# Editing a minibinder against methylmalonyl-CoA epimerase

The target is methylmalonyl-CoA epimerase from Alphaproteobacteria.

Target sequence: MDNKKVNHIAIAVPNIEKAALSWEKALGMEKSEIMILKDHGVKVVFLEFANLKIELLEPLNNESPITKFLKKNPKGGIHHICFEIKNIRDTIKVLKEKKINILGDGNPKNGAHEKPVIFLHPNDLSGTLVELEET

Starting binder: SEMEQYLRQMLEAFENDDYQSAFGLRYLAMPAIREGLSSDDPERRAEYRRYKEEVYEIFRQHN

In silico complex, binder last:
Amino acid sequence: MDNKKVNHIAIAVPNIEKAALSWEKALGMEKSEIMILKDHGVKVVFLEFANLKIELLEPLNNESPITKFLKKNPKGGIHHICFEIKNIRDTIKVLKEKKINILGDGNPKNGAHEKPVIFLHPNDLSGTLVELEET
Amino acid sequence: SEMEQYLRQMLEAFENDDYQSAFGLRYLAMPAIREGLSSDDPERRAEYRRYKEEVYEIFRQHN
């Protein structure tokens, strides 16, 4: 497989507005509009770089799937990395042949951007949660 | 079922302090729940309402 392109690096933060201002101050990045992903329990903003996006995630409520991560990392931290791929079904076939663990039942689901995604188990990737999104 | 695998793996993820995998599993489960809640079979809609509540309960209990 040739080089995969990074779509985004997701960073969990306690406060999305404050974090976005800090990133803008430090690196001059412009933030997107805030998106509320109710089913996924997060607010999201993107910071667009020339070659990738930073995705800031804030818990929407105490049921958020990032709440426990932030309790363990109260200042925030890198949560996951998303790579773009061309053919998710071919990629899944290769990953299964290589015995790479895919979360869930191994089938893709359409994510928040209506594109098919899978997640790879962090144990196979140095403790890093990796998302693959078909483009 | 795919939902039972998601729920089991969410619990395993919390057991192993793997909070990022728990996020990924919920991210995959919600589209499946949305599809089940859109079924024209009322028993399937009720089943997926229970799955949705189970997902939220896992995070309420382990957060």

Every structure and binding outcome here comes from prediction rather than measurement.

## Mutant 1: Y6→D/Y19→M

If Y6→D/Y19→M is made, binding is predicted to be poorer than for the reference, the best design so far (here, the starting binder). In binder helix 1, Y6 rests against target G104, while aspartate finds no lasting partner. In helix 2, M19 keeps the tyrosine's contacts with target K68, F69 and K72. Losing the Y6 ring is a plausible cost, but neither edit is tested alone.

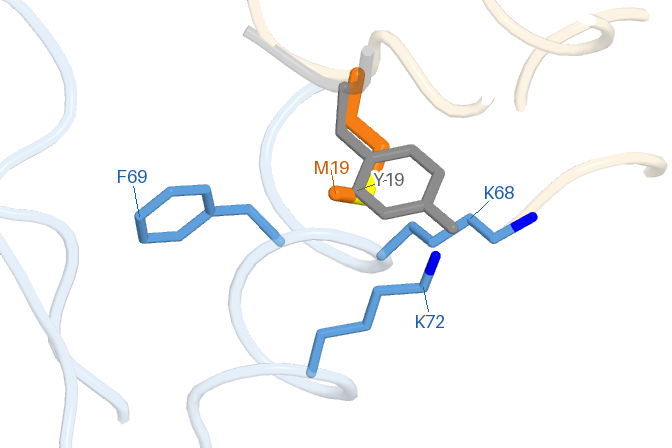
Y19→M beside target K68, F69 and K72, with the old side chain gray, the new one orange and target residues blue. Each close-up shows one of several predicted models, with close polar atoms joined by dashes; only those that persist from model to model count as bonds in the text.

## Mutant 2: N63→Y

With N63→Y, the modelled binder appears to bind less tightly. Its terminal asparagine hydrogen-bonds to the backbone of target N62 and S64 and touches T67. Tyrosine lies against target N62 and E63 and keeps the main-chain bond to K71, but loses the other hydrogen bonds. A compact amide probably suits this loop's exposed backbone better.

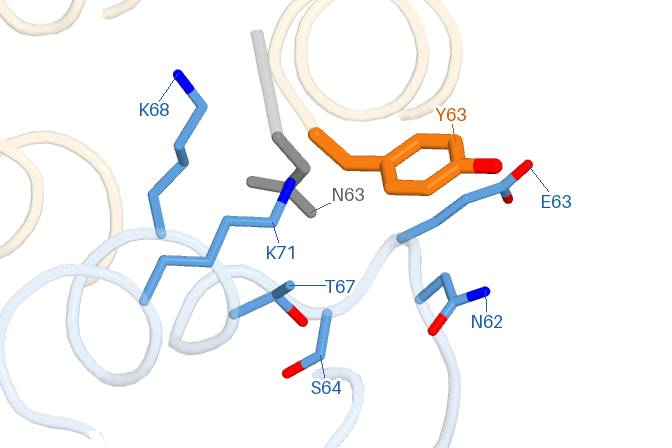
N63→Y near target N62, E63, S64, T67 and K71.

## Mutant 3: E2→S/L25→M

E2→S/L25→M is predicted to bind more loosely than the reference. Binder E2 forms a salt bridge with target K109 but sits near the like-charged D105; serine swaps both for a hydrogen bond to D105. M25 keeps leucine's contact with target L103 and adds G104. The lost bridge may matter, though the two effects cannot be separated.

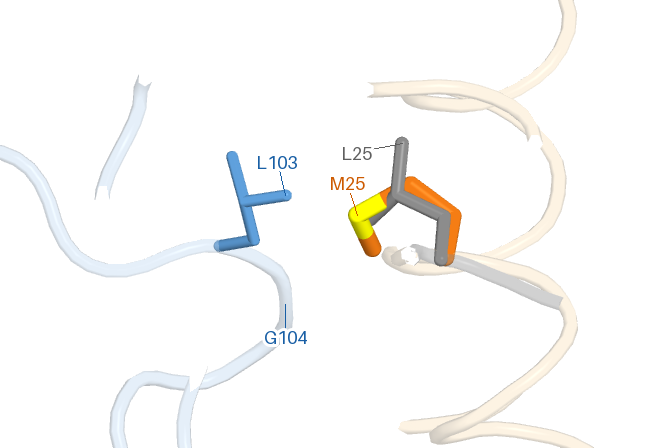
L25→M beside target L103 and G104.

## Mutant 4: L25→S

The L25→S mutant shows reduced predicted binding. Leucine on binder helix 2 makes a hydrophobic contact with target L103, which serine hardly reaches. The small polar side chain seems to surrender that contact without supplying a replacement.

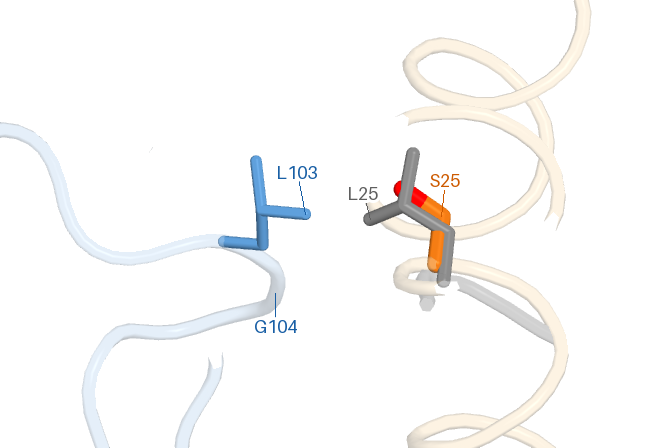
L25→S beside target L103 and G104.

## Mutant 5: Q20→F/L28→R

Following Q20→F/L28→R, computed affinity falls sharply. In the reference, binder Q20 nestles against target F69, H79 and L129, and binder L28 against L103, K109 and F119. The mutant cannot be placed reliably, so its contacts are unknown. Crowding by phenylalanine and repulsion between arginine and target K109 are both possible.

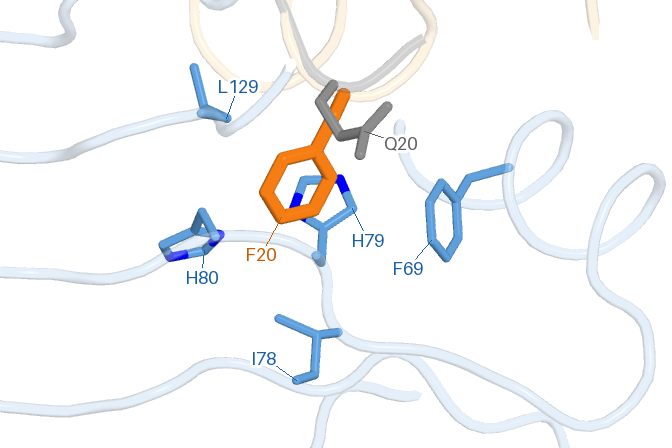
Q20→F laid onto the earlier design's pose, with target F69, H79, H80 and L129.

## Mutant 6: L28→E

If L28→E is made, binding is expected to be poorer. Glutamate still touches target K109 and F119 and hydrogen-bonds to the F119 backbone, but it loses L103 and forms no salt bridge with the lysine. Putting a charge into this partly hydrophobic patch probably costs more than the new bond returns.

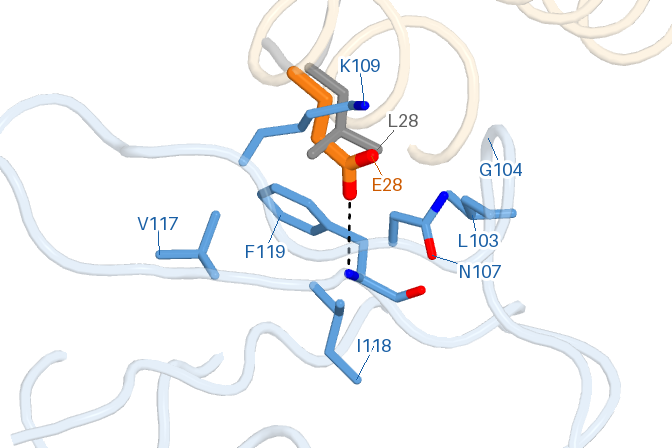
L28→E among target L103, K109, V117 and F119.

## Mutant 7: Y56→N

With Y56→N, the modelled binder appears to bind about as tightly. Y56, in binder helix 3, only grazes target D39 and E63, and asparagine grazes E63 alone. There seems to be little to lose here, and the reference stays as it is.

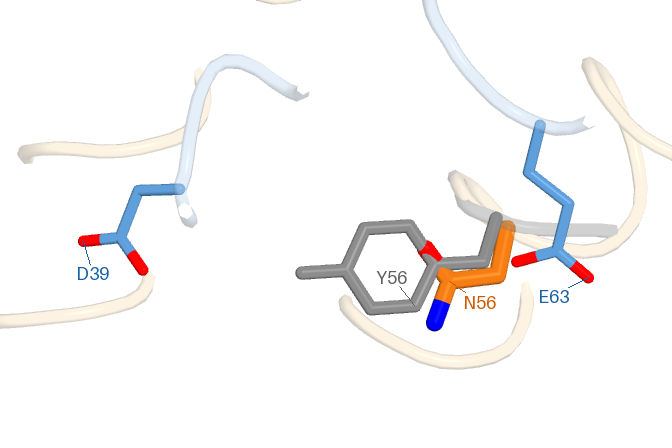
Y56→N near target D39 and E63.

## Mutant 8: E35→D/R60→L

E35→D/R60→L is probably indistinguishable from the reference in predicted binding. Shortening binder E35 removes a marginal contact with target K109. L60 still touches target E63 but cannot keep arginine's salt bridge. Binder R26 picks up a bridge to E63, which may compensate. Neither edit is kept.

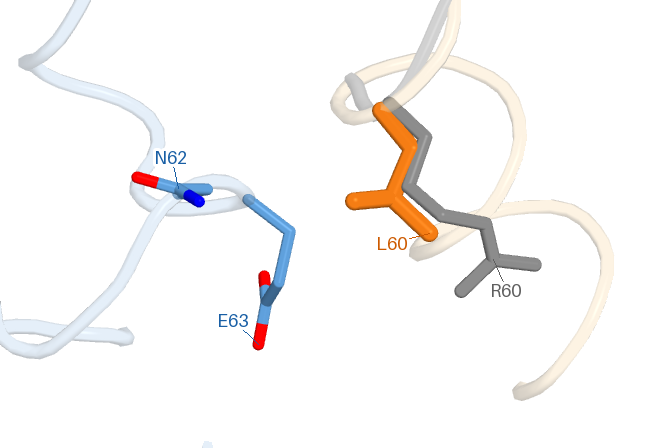
R60→L beside target N62 and E63.

## Mutant 9: F23→L/L28→Q

The F23→L/L28→Q mutant shows greatly reduced predicted binding. In the reference, the binder's F23 ring sits among target P65, I66, H79 and H80, while L28 covers target L103, K109 and F119. No trustworthy arrangement emerges for the mutant. Shrinking one hydrophobic side chain and making another polar may undermine helix 2's grip, but the share of each is unknown.

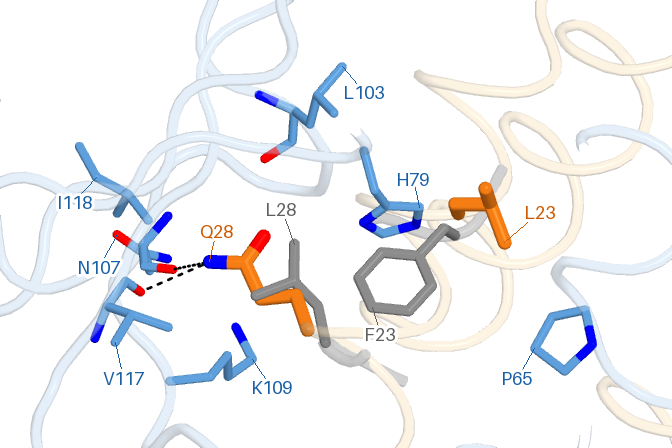
F23→L and L28→Q with target P65, H79, L103 and K109.

## Mutant 10: R26→H

Following R26→H, predicted affinity increases. Arginine on binder helix 2 hydrogen-bonds to the backbone of target D39 and E63 and touches P65. Histidine gives up those bonds and settles against target H40 and P65. A compact ring may fit these cyclic side chains better, with less flexibility to lose on binding. This mutant becomes the reference.

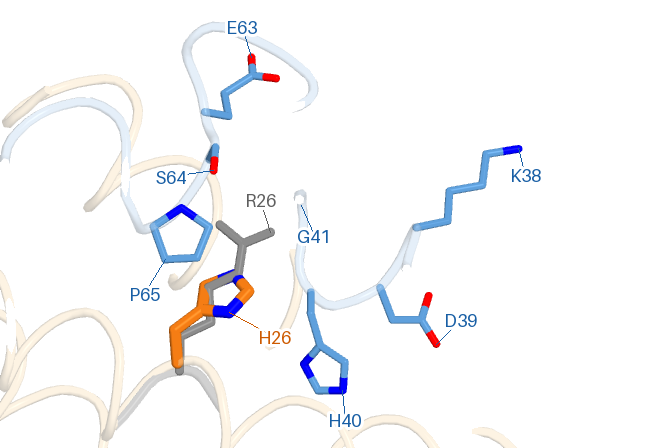
R26→H among target D39, H40, E63 and P65.

## Mutant 11: F23→W

If F23→W is made, binding is expected to be comparable to the new reference. Tryptophan retains target P65, I66, H79 and H80, though it loses the F119 contact that phenylalanine makes in this background. The site apparently accepts a larger aromatic ring without rewarding it, so F23 stays.

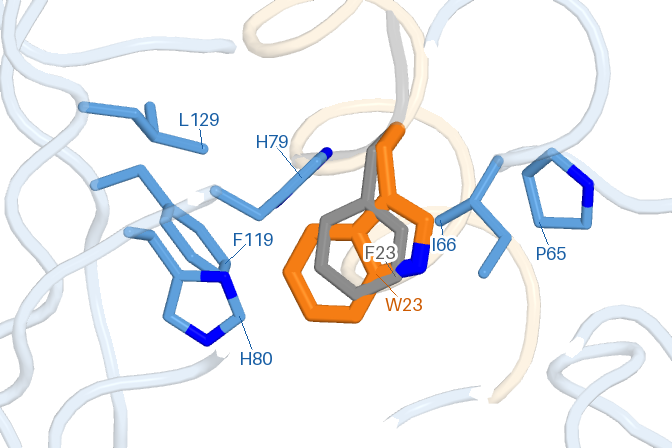
F23→W among target P65, I66, H79, H80 and F119.

## Mutant 12: L25→N

With L25→N, the modelled binder appears to hold on about as tightly. Asparagine exchanges leucine's contact with target L103 for a hydrogen bond to the G104 backbone. That replacement may explain why it is tolerated where serine, in the starting background, is not. The reference keeps L25.

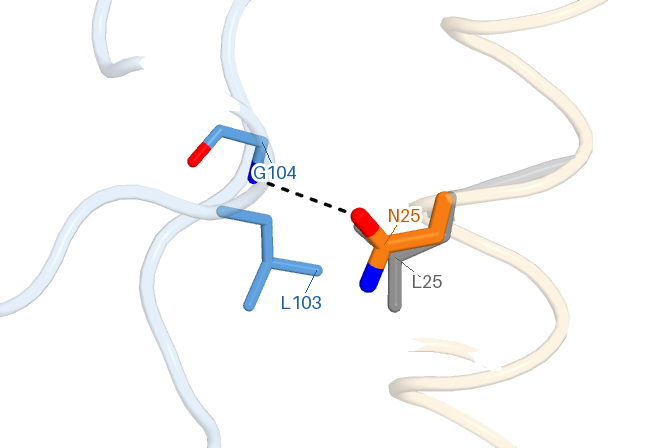
L25→N beside target L103 and G104.

## Mutant 13: G24→A/M30→I

G24→A/M30→I is predicted to bind more tightly than the reference. Binder G24 only brushes target L103 and F119, whereas alanine's methyl group rests against F119 and L129. I30 touches target D39 and H40, just as methionine does. Filling a small hydrophobic gap while steadying helix 2 is an attractive explanation, but alanine is not tested alone. Both edits join H26 in the reference.

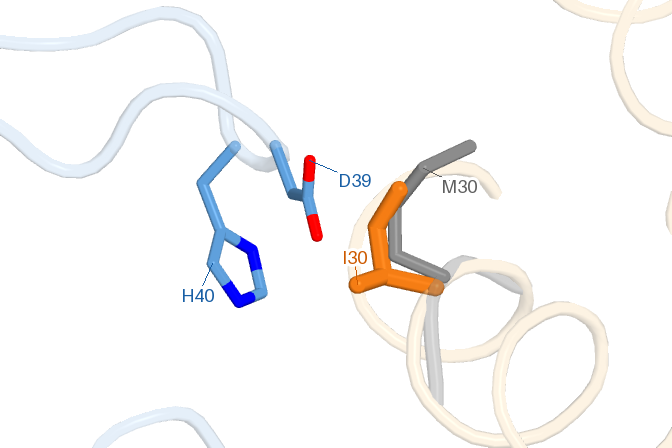
M30→I beside target D39 and H40.

## Mutant 14: A24→D

The A24→D mutant shows greatly reduced predicted binding. Its placement on the target is too uncertain to read contacts from. Since binder A24 faces target F119 and L129, aspartate would probably force a larger, charged group into a tight hydrophobic space.

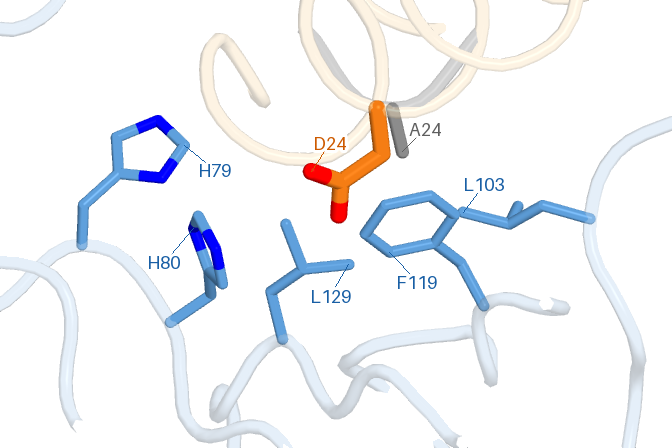
A24→D laid onto the earlier design's pose, with target L103, F119 and L129.

## Mutant 15: H26→V

Following H26→V, computed affinity drops steeply. Valine loses histidine's contacts with target H40 and P65 and makes no stable ones of its own. Nearby, binder F23 loses target H80, and binder Y27 loses target V117. Arginine and histidine both reach the target from here, so valine is probably too short.

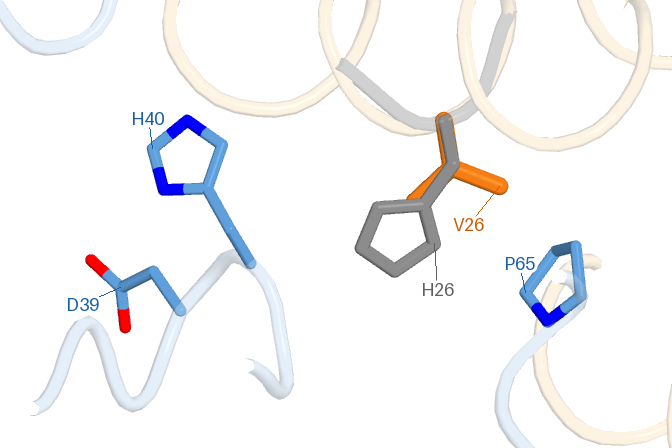
H26→V near target D39, H40 and P65.

## Mutant 16: F23→H/Y27→P

If F23→H/Y27→P is made, binding is predicted to be far poorer. Binder H23 keeps target P65 and I66 and hydrogen-bonds to H79 and the H40 backbone, but loses H80. Binder Y27 spans target H40, G111, A112, V117 and F119 and bonds to the A112 backbone; proline retains only H40. Proline may also distort helix 2, although the damage cannot be assigned to one edit.

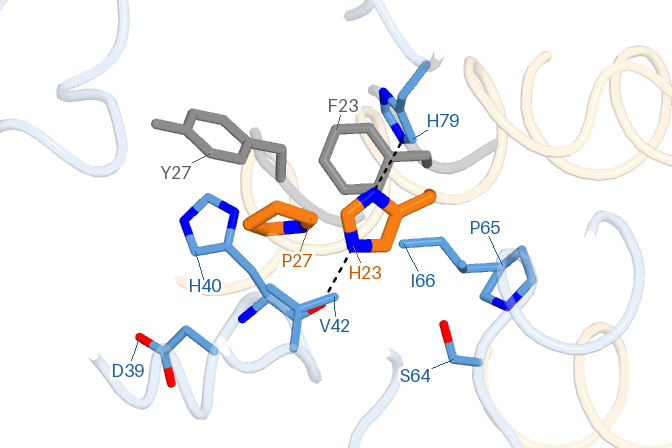
F23→H and Y27→P with target H40, P65, I66 and H79.

## Mutant 17: Q9→T

With Q9→T, the modelled binder appears to bind less tightly. Glutamine reaches from binder helix 1 to touch target G104 and hydrogen-bond to its backbone. Threonine makes no lasting contact, which suggests that a polar group needs enough length to be useful here.

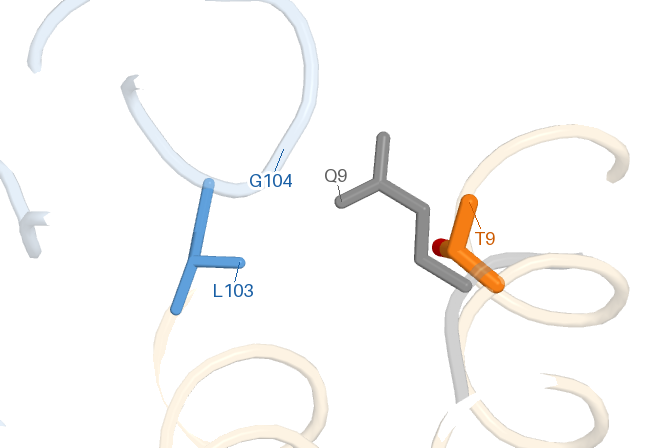
Q9→T near target L103 and G104.

## Mutant 18: L28→I/F59→Y

L28→I/F59→Y is predicted to bind more loosely than the reference. I28 touches target K109 and F119, as leucine does, and Y59 in helix 3 keeps target P65 while adding E63. Binder P31 loses target K109, but other contacts appear, so the contacts do not clearly explain the decline.

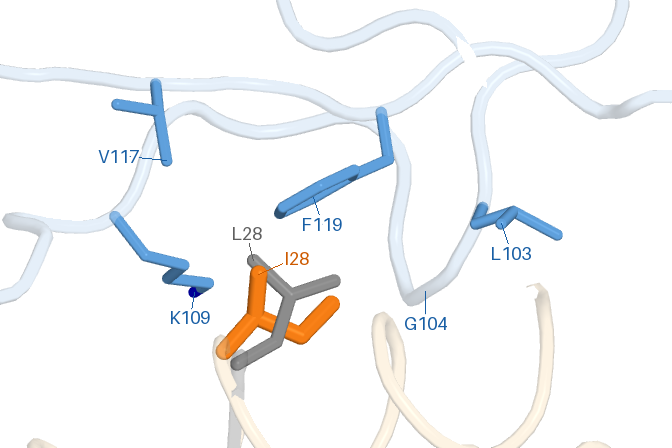
L28→I among target L103, K109, V117 and F119.

## The resulting design

The best design carries G24→A/R26→H/M30→I. It has a confidently modelled interface and is predicted to bind better than the starting binder.

Final binder: SEMEQYLRQMLEAFENDDYQSAFALHYLAIPAIREGLSSDDPERRAEYRRYKEEVYEIFRQHN

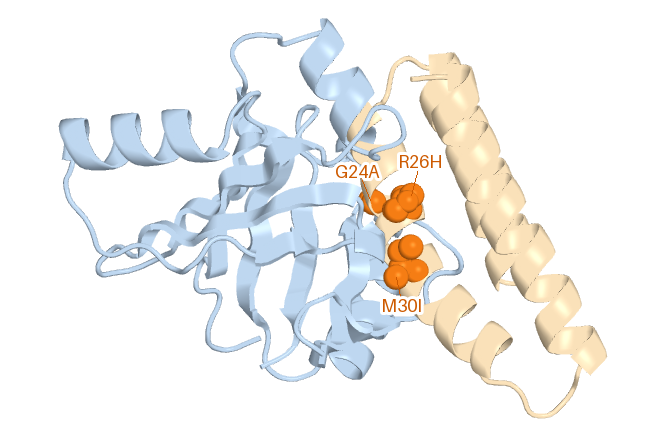
The whole final complex, with the target pale blue, the binder pale orange and side chains that differ from the start as orange spheres.

## What this target wants from a binder

The predictions favor an interface carried by binder helix 2. They favor an aromatic ring at 23, phenylalanine or tryptophan, against target P65, I66, H79 and H80, and histidine at 26 against target H40 and P65. Alanine at 24, facing target F119 and L129, is favored together with isoleucine at 30. Leucine remains the best residue tried at 28. Binder Y19, Q20 and Y27 make broad contacts and look worth keeping, though each is changed only alongside another edit.

Toward the edges, the predictions favor amides that reach target backbone, as binder Q9 and N63 do. Position 25 accepts either leucine's hydrophobic contact or asparagine's hydrogen bond, and positions 35, 56 and 60 tolerate the edits tried.

They disfavor acidic side chains at 24 and 28, short ones that lose contact at 9, 25 and 26, and tyrosine at 63. Proline within helix 2 is probably best avoided too.